Researcher: The surface this nanobody covers is a strand near the target's N-terminus, together with parts of the neighbouring helices. The target is the anti-sigma F factor antagonist from Bacillota, and both chains are numbered sequentially, without an antibody numbering scheme.

Target: MEIEKLICDDCLIMRLRGELDHHQAEQVRAAADEALQDKGLQRLILNLGGLSFMDSAGIGVILGRYKQMQQRQGQMAICEIPRAVAKVLEISGIPRVIPFYKSEIEALRQTARGAAVKRRARQR

Starting nanobody: QVQLQESGGGLVQPGGSLRLSCAASGDWGHTVLMGWYRQSPGKQRELVATIFLGQHRFHVYSVKGRFTISRENAKNAWYLQMNSLKPEDTGVYYCHAVTIEKVHSWGQGTQVTVSS

This is the structural model for those sequences.
């Protein structure tokens, strides 16, 4: 499993490459926890474009990151879903709570809009 | 076709600063990515920072707050300002560009050494 972390404004982008299974799930969790110690990061984008496989442990990692972002009142999105993992994501229930986009740029744009809406609502 | 030449590398003490420059020749208006990669001894070349469509600046997490990519609007040039340099930043730094036709161009590389 290779994990690349990028920063764009207040967004952490994590690009995952390889297989996301039981053995690799903790690596992804640890990498996300390390970066998200920065409270200024209010958006998380998971780019799954490099994944060749994902099982129920991978689903758990994604849901854990969703809860983590909810606790800080932030935004989360997934992008570039490869064919290899599309079915397991579809049946997982994740699409009901985490938006999917075709590209990182679209995910950046849409999560920025969602963050602005939440900030406005909190100020009322 | 875009041709790239780096400058600004060198030897610096930990905590020091360097500014890398990439001069590009060719059709700048067709470039969608412009950026910097580095290769440390015994490791693979890795992304450091990139600008997408001249607007969106991305930095690898390990250089957050220390390195800043920028471009000069009037010239075919982009820069990497490197502050608070650490020994692990040592390596060969390459500028990189990708055109809308997905043609990749690389510079020759410039050595950055961070050492007491």
């Amino acid at each position: 499993m290779e994990i690349e972390k990028l920063i764009c404004d207040d967004c952490l982008i994590m690009r995952l490459r390889g297989e996301l299974d039981h053995h690799q799930a903790e690596q992804v969790r640890a990498a996300a926890d390390e970066a998200l110690q920065d409270k200024g990061l209010q958006r998380l984008i998971l780019n799954l474009g490099g994944l060749s496989f994902m099982d129920s442990a991978g689903i758990g990692v994604i849901l854990g990151r969703y809860k983590q972002m909810q606790q800080r009142q932030g935004q989360m999105a997934i992008c570039e879903i490869p064919r290899a993992v599309a079915k397991v994501l579809e049946i997982s229930g994740i699409p009901r709570v985490i938006p999917f986009y075709k590209s990182e740029i679209e995910a950046l744009r849409q999560t920025a809009r969602g963050a602005a809406v939440k900030r406005r609502a909190r100020q009322r | 076709q875009v041709q790239l030449q780096e400058s600004g590398g060198g030897l610096v003490q930990p905590g020091g600063s360097l500014r890398l420059s990439c001069a590009a020749s060719g059709d700048w208006g067709h470039t969608v990515l412009m950026g910097w990669y580095r290769q440390s001894p015994g490791k693979q070349r890795e992304l450091v920072a990139t600008i997408f469509l001249g607007q969106h600046r991305f930095h690898v997490y390990s250089v957050k707050g220390r390195f800043t990519i920028s471009r000069e609007n009037a010239k075919n040039a982009w820069y990497l300002q490197m502050n608070s340099l650490k020994p692990e930043d040592t390596g060969v730094y390459y500028c990189h560009a990708v055109t809308i036709e997905k043609v990749h161009s690389w510079g020759q590389g410039t050595q950055v050494t961070v050492s007491s």

How do they meet?

Modeller: Every structure and binding outcome here is a computed prediction, not a measurement. The binder's His59, in CDR2, and Tyr61, in the framework, make backbone hydrogen bonds to target Ile7 and Lys5. Also in CDR2, Phe58 lies against target Cys8, Ile13, Ile105 and Leu108, while Phe52 and His56 meet target Ile105. Framework Leu47 rests on target Leu6, and framework Lys64 forms a salt bridge with target Asp38.

Researcher: That design is the reference until a round improves on it. How would you classify H56I?

Modeller: As strongly affinity-reducing, by prediction. The binder's His56 rests against target Ile105, but with isoleucine there is no reliable binding pose. Added hydrophobicity is apparently not enough, and a side chain that branches near the backbone may fit worse than a flat ring.

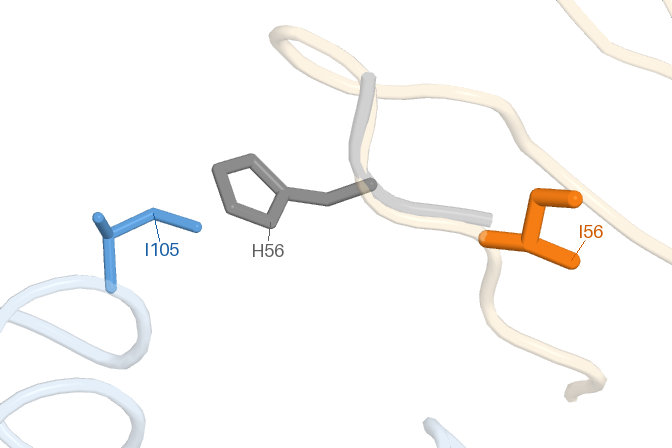
H56I beside target Ile105, overlaid on the earlier pose, with the old side chain gray, the new one orange and the target blue. Only one of the repeated predictions is pictured each time, with dashes for its possible hydrogen bonds; the text goes by what most predictions agree on, which may be fewer bonds.

Researcher: How does Q55G affect the favourability of binding?

Modeller: Predicted favourability falls sharply. Gln55 in CDR2 has no lasting contact with the target, yet the variant finds no dependable placement. Contacts don't explain this, though a second glycine beside the binder's Gly54 could loosen the loop.

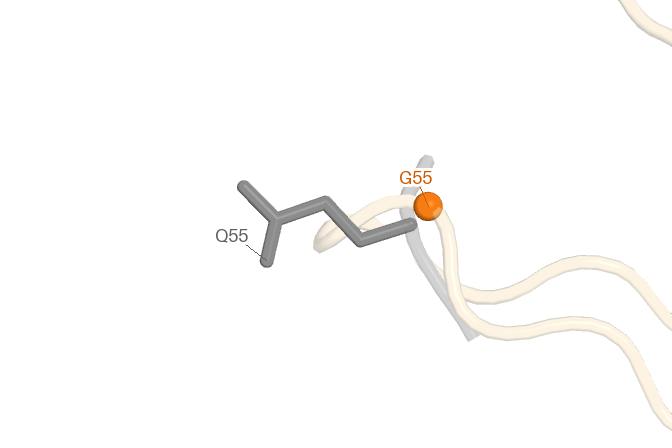
Q55G overlaid on the earlier pose, with no target residue near enough to draw.

Researcher: Does G54S+R57K gain or lose affinity?

Modeller: It is predicted to lose a great deal. In CDR2, Gly54 makes no regular contact and Arg57 only grazes target Ile7 and Cys8, yet the pose becomes uncertain. Serine might restrict the turn, or lysine might lack something arginine supplies, but the two cannot be separated.

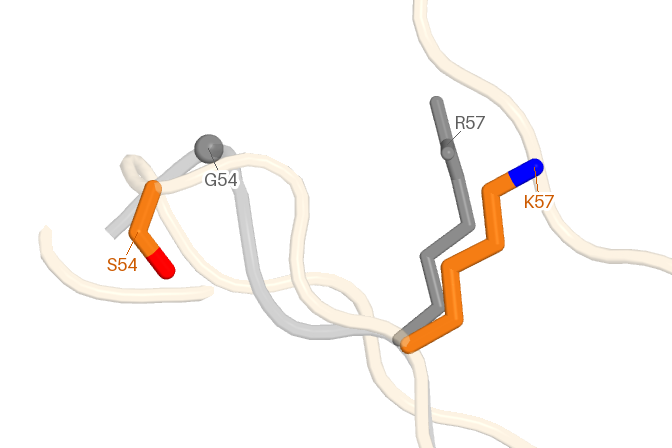
G54S+R57K overlaid on the earlier pose, with no target residue in drawing range.

Researcher: Where does R57H+F58Y fall?

Modeller: It is heavily affinity-reducing in the prediction, and no trustworthy complex emerges. The pair shortens the binder's lightly engaged residue 57 and adds a hydroxyl to Phe58, which sits among largely nonpolar target side chains. Either could be responsible.

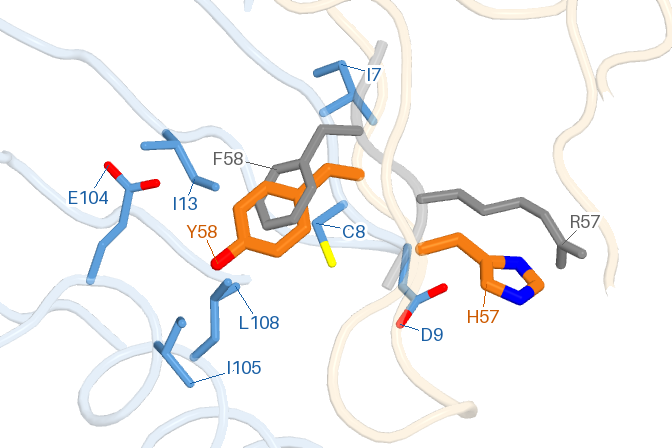
R57H+F58Y with target Ile7, Cys8, Asp9, Ile13, Glu104, Ile105 and Leu108.

Researcher: What happens to favourability with H56F+H59E?

Modeller: It is predicted to rise, and this becomes the reference. Where the binder's His56 met only target Ile105, Phe56 also reaches Cys8 and Leu108. Glu59 keeps the backbone hydrogen bond to target Ile7. A larger nonpolar ring covering more of the patch is a plausible cause, although this round alone cannot divide the credit.

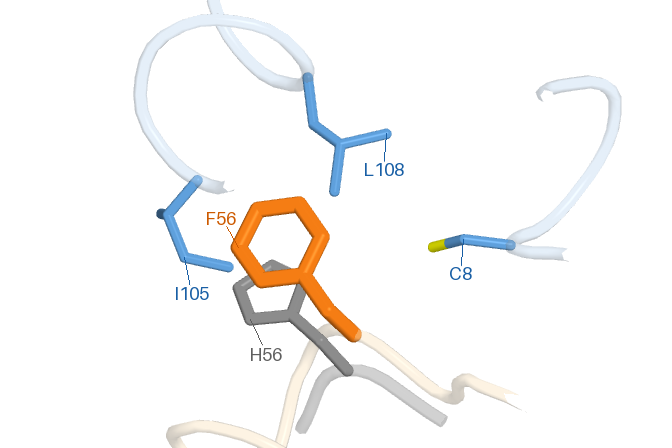
H56F with target Cys8, Ile105 and Leu108.

Researcher: Does F58L gain or lose against that reference?

Modeller: Neither; predicted affinity is about the same, so Phe58 stays. Leucine holds on to target Cys8 and Ile13 but gives up Ile105 and Leu108. The binder's Phe56 already covers those helix residues, which may be why the smaller side chain suffices.

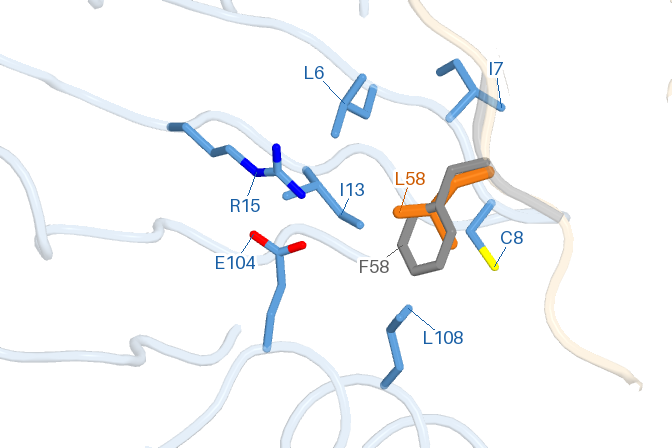
F58L with surrounding target residues, including Cys8, Ile13 and Leu108.

Researcher: How would you class F58D?

Modeller: As severely affinity-reducing, with no credible pose predicted. Aspartate would put a short, charged group where the binder's ring lies against target Cys8, Ile13, Ile105 and Leu108. Stripping water from that charge is probably costly, a penalty leucine would not pay.

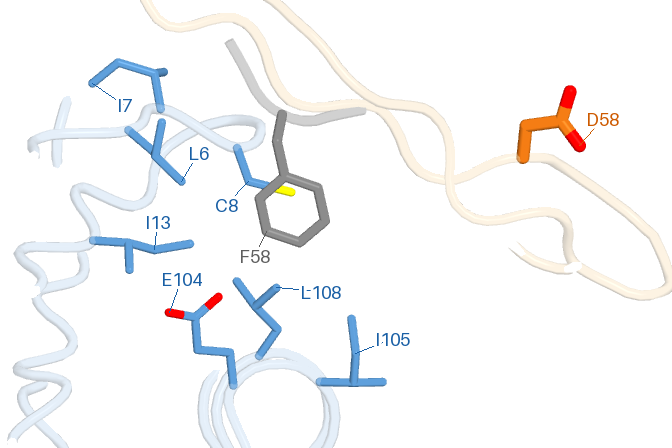
F58D overlaid on the earlier pose, near target Cys8, Ile13, Glu104, Ile105 and Leu108.

Researcher: And the favourability of binding with R57T?

Modeller: Its predicted value drops steeply, and the binder has no settled position. Arg57 only skims target Ile7, Cys8 and Asp9, so direct contact explains little. Arginine may support the loop or offer a loose attraction to the aspartate. This time the loss belongs to position 57 alone.

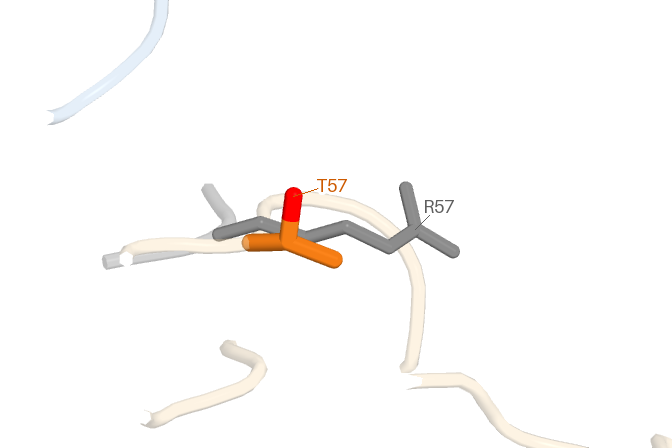
R57T overlaid on the earlier pose, with no target residue close enough to show.

Researcher: Does E59H gain or lose affinity?

Modeller: It gains in the prediction and becomes the reference. The backbone hydrogen bond to target Ile7 is present with either residue, so contacts don't show why. Removing a negative charge may help near acidic target residues such as Asp9 and Asp38. With histidine restored, only H56F separates this design from the start, which assigns the earlier gain to Phe56.

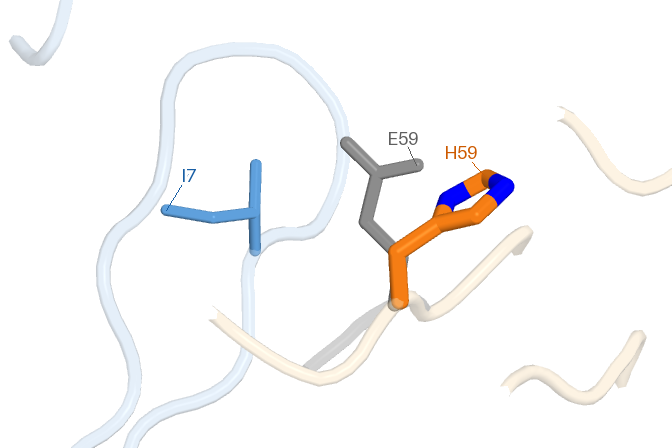
E59H beside target Ile7.

Researcher: Which class does H104I, in the binder's CDR3, belong to?

Modeller: The prediction makes it affinity-reducing. Neither histidine nor isoleucine keeps up any contact with the target here, so the interface offers no explanation. An indirect effect on the nanobody's own structure is possible.

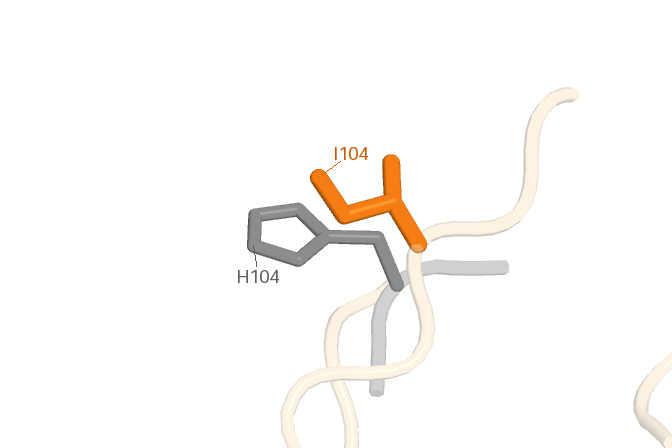
H104I, with no target residue near enough to draw.

Researcher: How does favourability respond to F52L+F56R?

Modeller: It is predicted to go far down. The binder's Leu52 still meets target Ile105. But Phe56 in the reference lies against target Cys8, Ile105, Leu108 and Arg109, whereas Arg56 only brushes Cys8, Ile105 and Leu108. The binder's Phe58 also loses Ile105. A positive charge on a nonpolar patch, close to target Arg109, looks unsuitable, though F52L may share the blame.

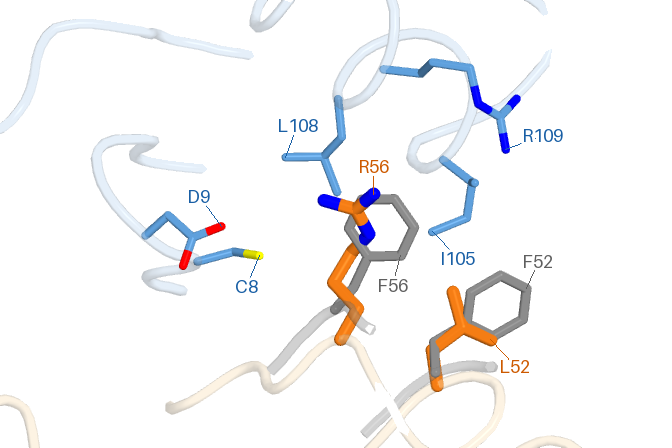
F52L+F56R with target Cys8, Asp9, Ile105, Leu108 and Arg109.

Researcher: Is affinity gained or lost with F56I+R57K?

Modeller: Much of the predicted affinity is lost, and the binder shifts on the target. Ile56 keeps just a glancing contact with target Cys8 and leaves the helix, while Lys57 skims Ile7 and Cys8 but no longer Asp9. This agrees with the earlier isoleucine result, although the lysine may contribute too.

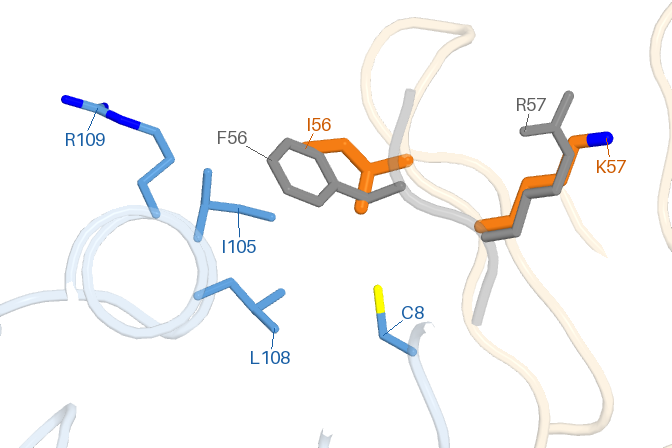
F56I+R57K with target Cys8, Ile105, Leu108 and Arg109.

Researcher: How would you classify F52Y?

Modeller: As affinity-enhancing in the prediction, so it joins Phe56 in the reference. This CDR2 residue rests on target Ile105 both before and after. Tyrosine preserves the ring and adds a hydroxyl that might face water or steady the loop, but no new contact accounts for the gain.

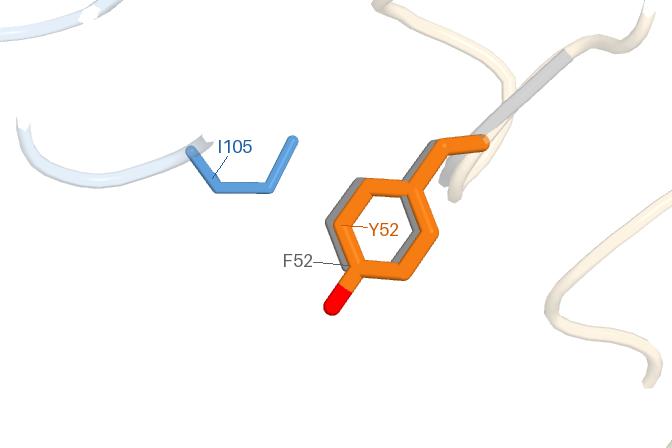
F52Y beside target Ile105.

Researcher: What does F56V+F58Y do to favourability?

Modeller: It lowers it greatly, as modelled, leaving no convincing pose. Both binder rings covering target Cys8, Ile105 and Leu108 change at once. Valine is short and branched, so it probably cannot span the surface that Phe56 does, but this pair does not isolate its effect.

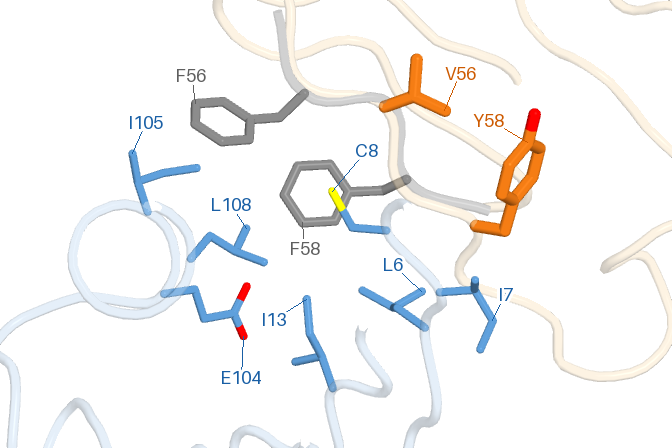
F56V+F58Y overlaid on the earlier pose, near target residues including Cys8, Ile13, Ile105 and Leu108.

Researcher: Does F58Y alone gain or lose?

Modeller: It loses predicted affinity, though less drastically. The binder's Tyr58 keeps target Ile13, Ile105 and Leu108, picks up Leu6 and Glu104, and hydrogen-bonds to Glu104, but lets go of Cys8. The new bond may not repay the cost of burying a hydroxyl and moving the ring. The milder loss also suggests that valine added to the damage in the previous round.

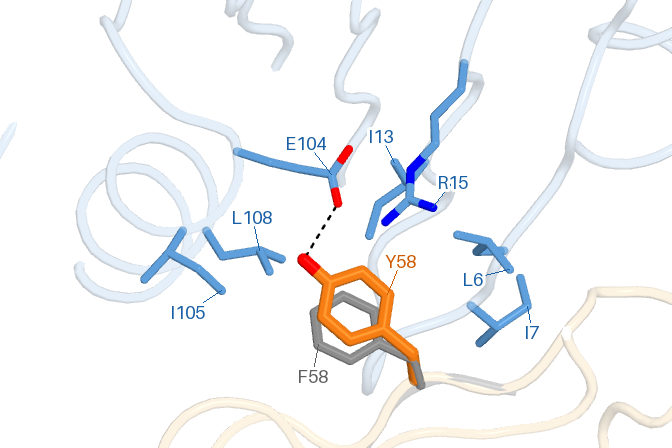
F58Y with target residues including Leu6, Ile13, Glu104, Ile105 and Leu108.

Researcher: Which class fits K102R?

Modeller: Neutral, by prediction, and the reference is unchanged. Neither side chain at this CDR3 position engages the target consistently, and the positive charge is preserved, so little effect is unsurprising.

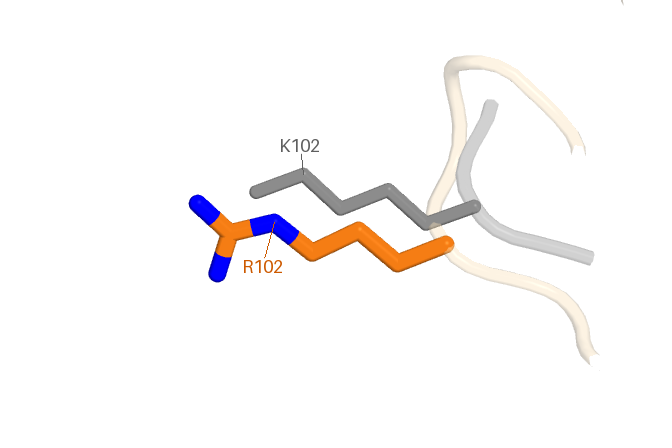
K102R, with no target residue in drawing range.

Researcher: How is favourability affected by F56P?

Modeller: It is predicted to plunge, and the pose is no longer well defined. Proline removes the ring that covers target Cys8, Ile105, Leu108 and Arg109. It also constrains the backbone, which could distort CDR2.

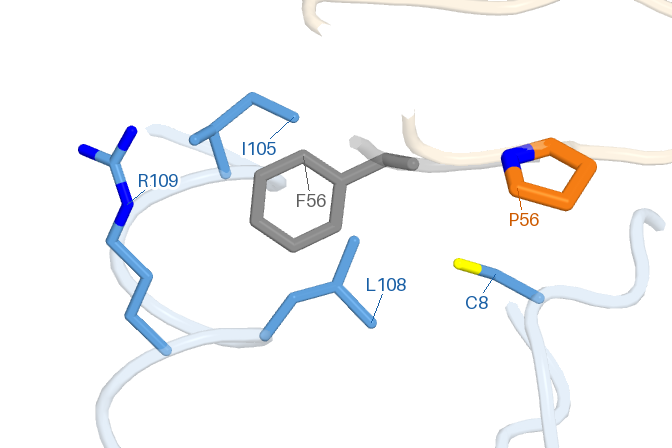
F56P overlaid on the earlier pose, with target Cys8, Ile105, Leu108 and Arg109.

Researcher: Which design comes out best overall?

Modeller: The one carrying F52Y+H56F. It is predicted to bind far better than the start, with a confidently modelled interface.

Its sequence: QVQLQESGGGLVQPGGSLRLSCAASGDWGHTVLMGWYRQSPGKQRELVATIYLGQFRFHVYSVKGRFTISRENAKNAWYLQMNSLKPEDTGVYYCHAVTIEKVHSWGQGTQVTVSS

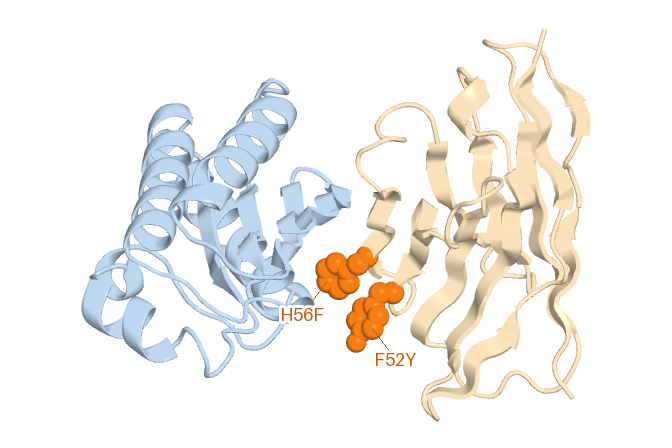
The whole final complex, with the target pale blue, the binder pale orange and the side chains that differ from the start as orange spheres.

Researcher: So what does this target want from a binder?

Modeller: The predictions favour backbone pairing with its strand, next to nonpolar cover for the patch formed by target Cys8, Ile13, Ile105 and Leu108. The binder's His59 and Tyr61 supply the pairing, with histidine preferred to glutamate at 59. Framework Leu47 and Val60 rest on target Leu6, Tyr61 also lies against target Lys5, Ile7 and Ala35, and Lys64 pairs with target Asp38, though none of those framework residues is varied here.

Over the patch, the predictions favour phenylalanine at binder position 56, a hydrocarbon side chain such as phenylalanine or leucine at 58, and tyrosine at 52. They argue against isoleucine or proline at 56, and less directly against valine or arginine, which appear only in pairs. At 58 they disfavour charge, and even a hydroxyl that makes a hydrogen bond. They also favour keeping the binder's Gln55, Arg57 and His104, since replacing each lowers predicted affinity despite little or no contact with the target.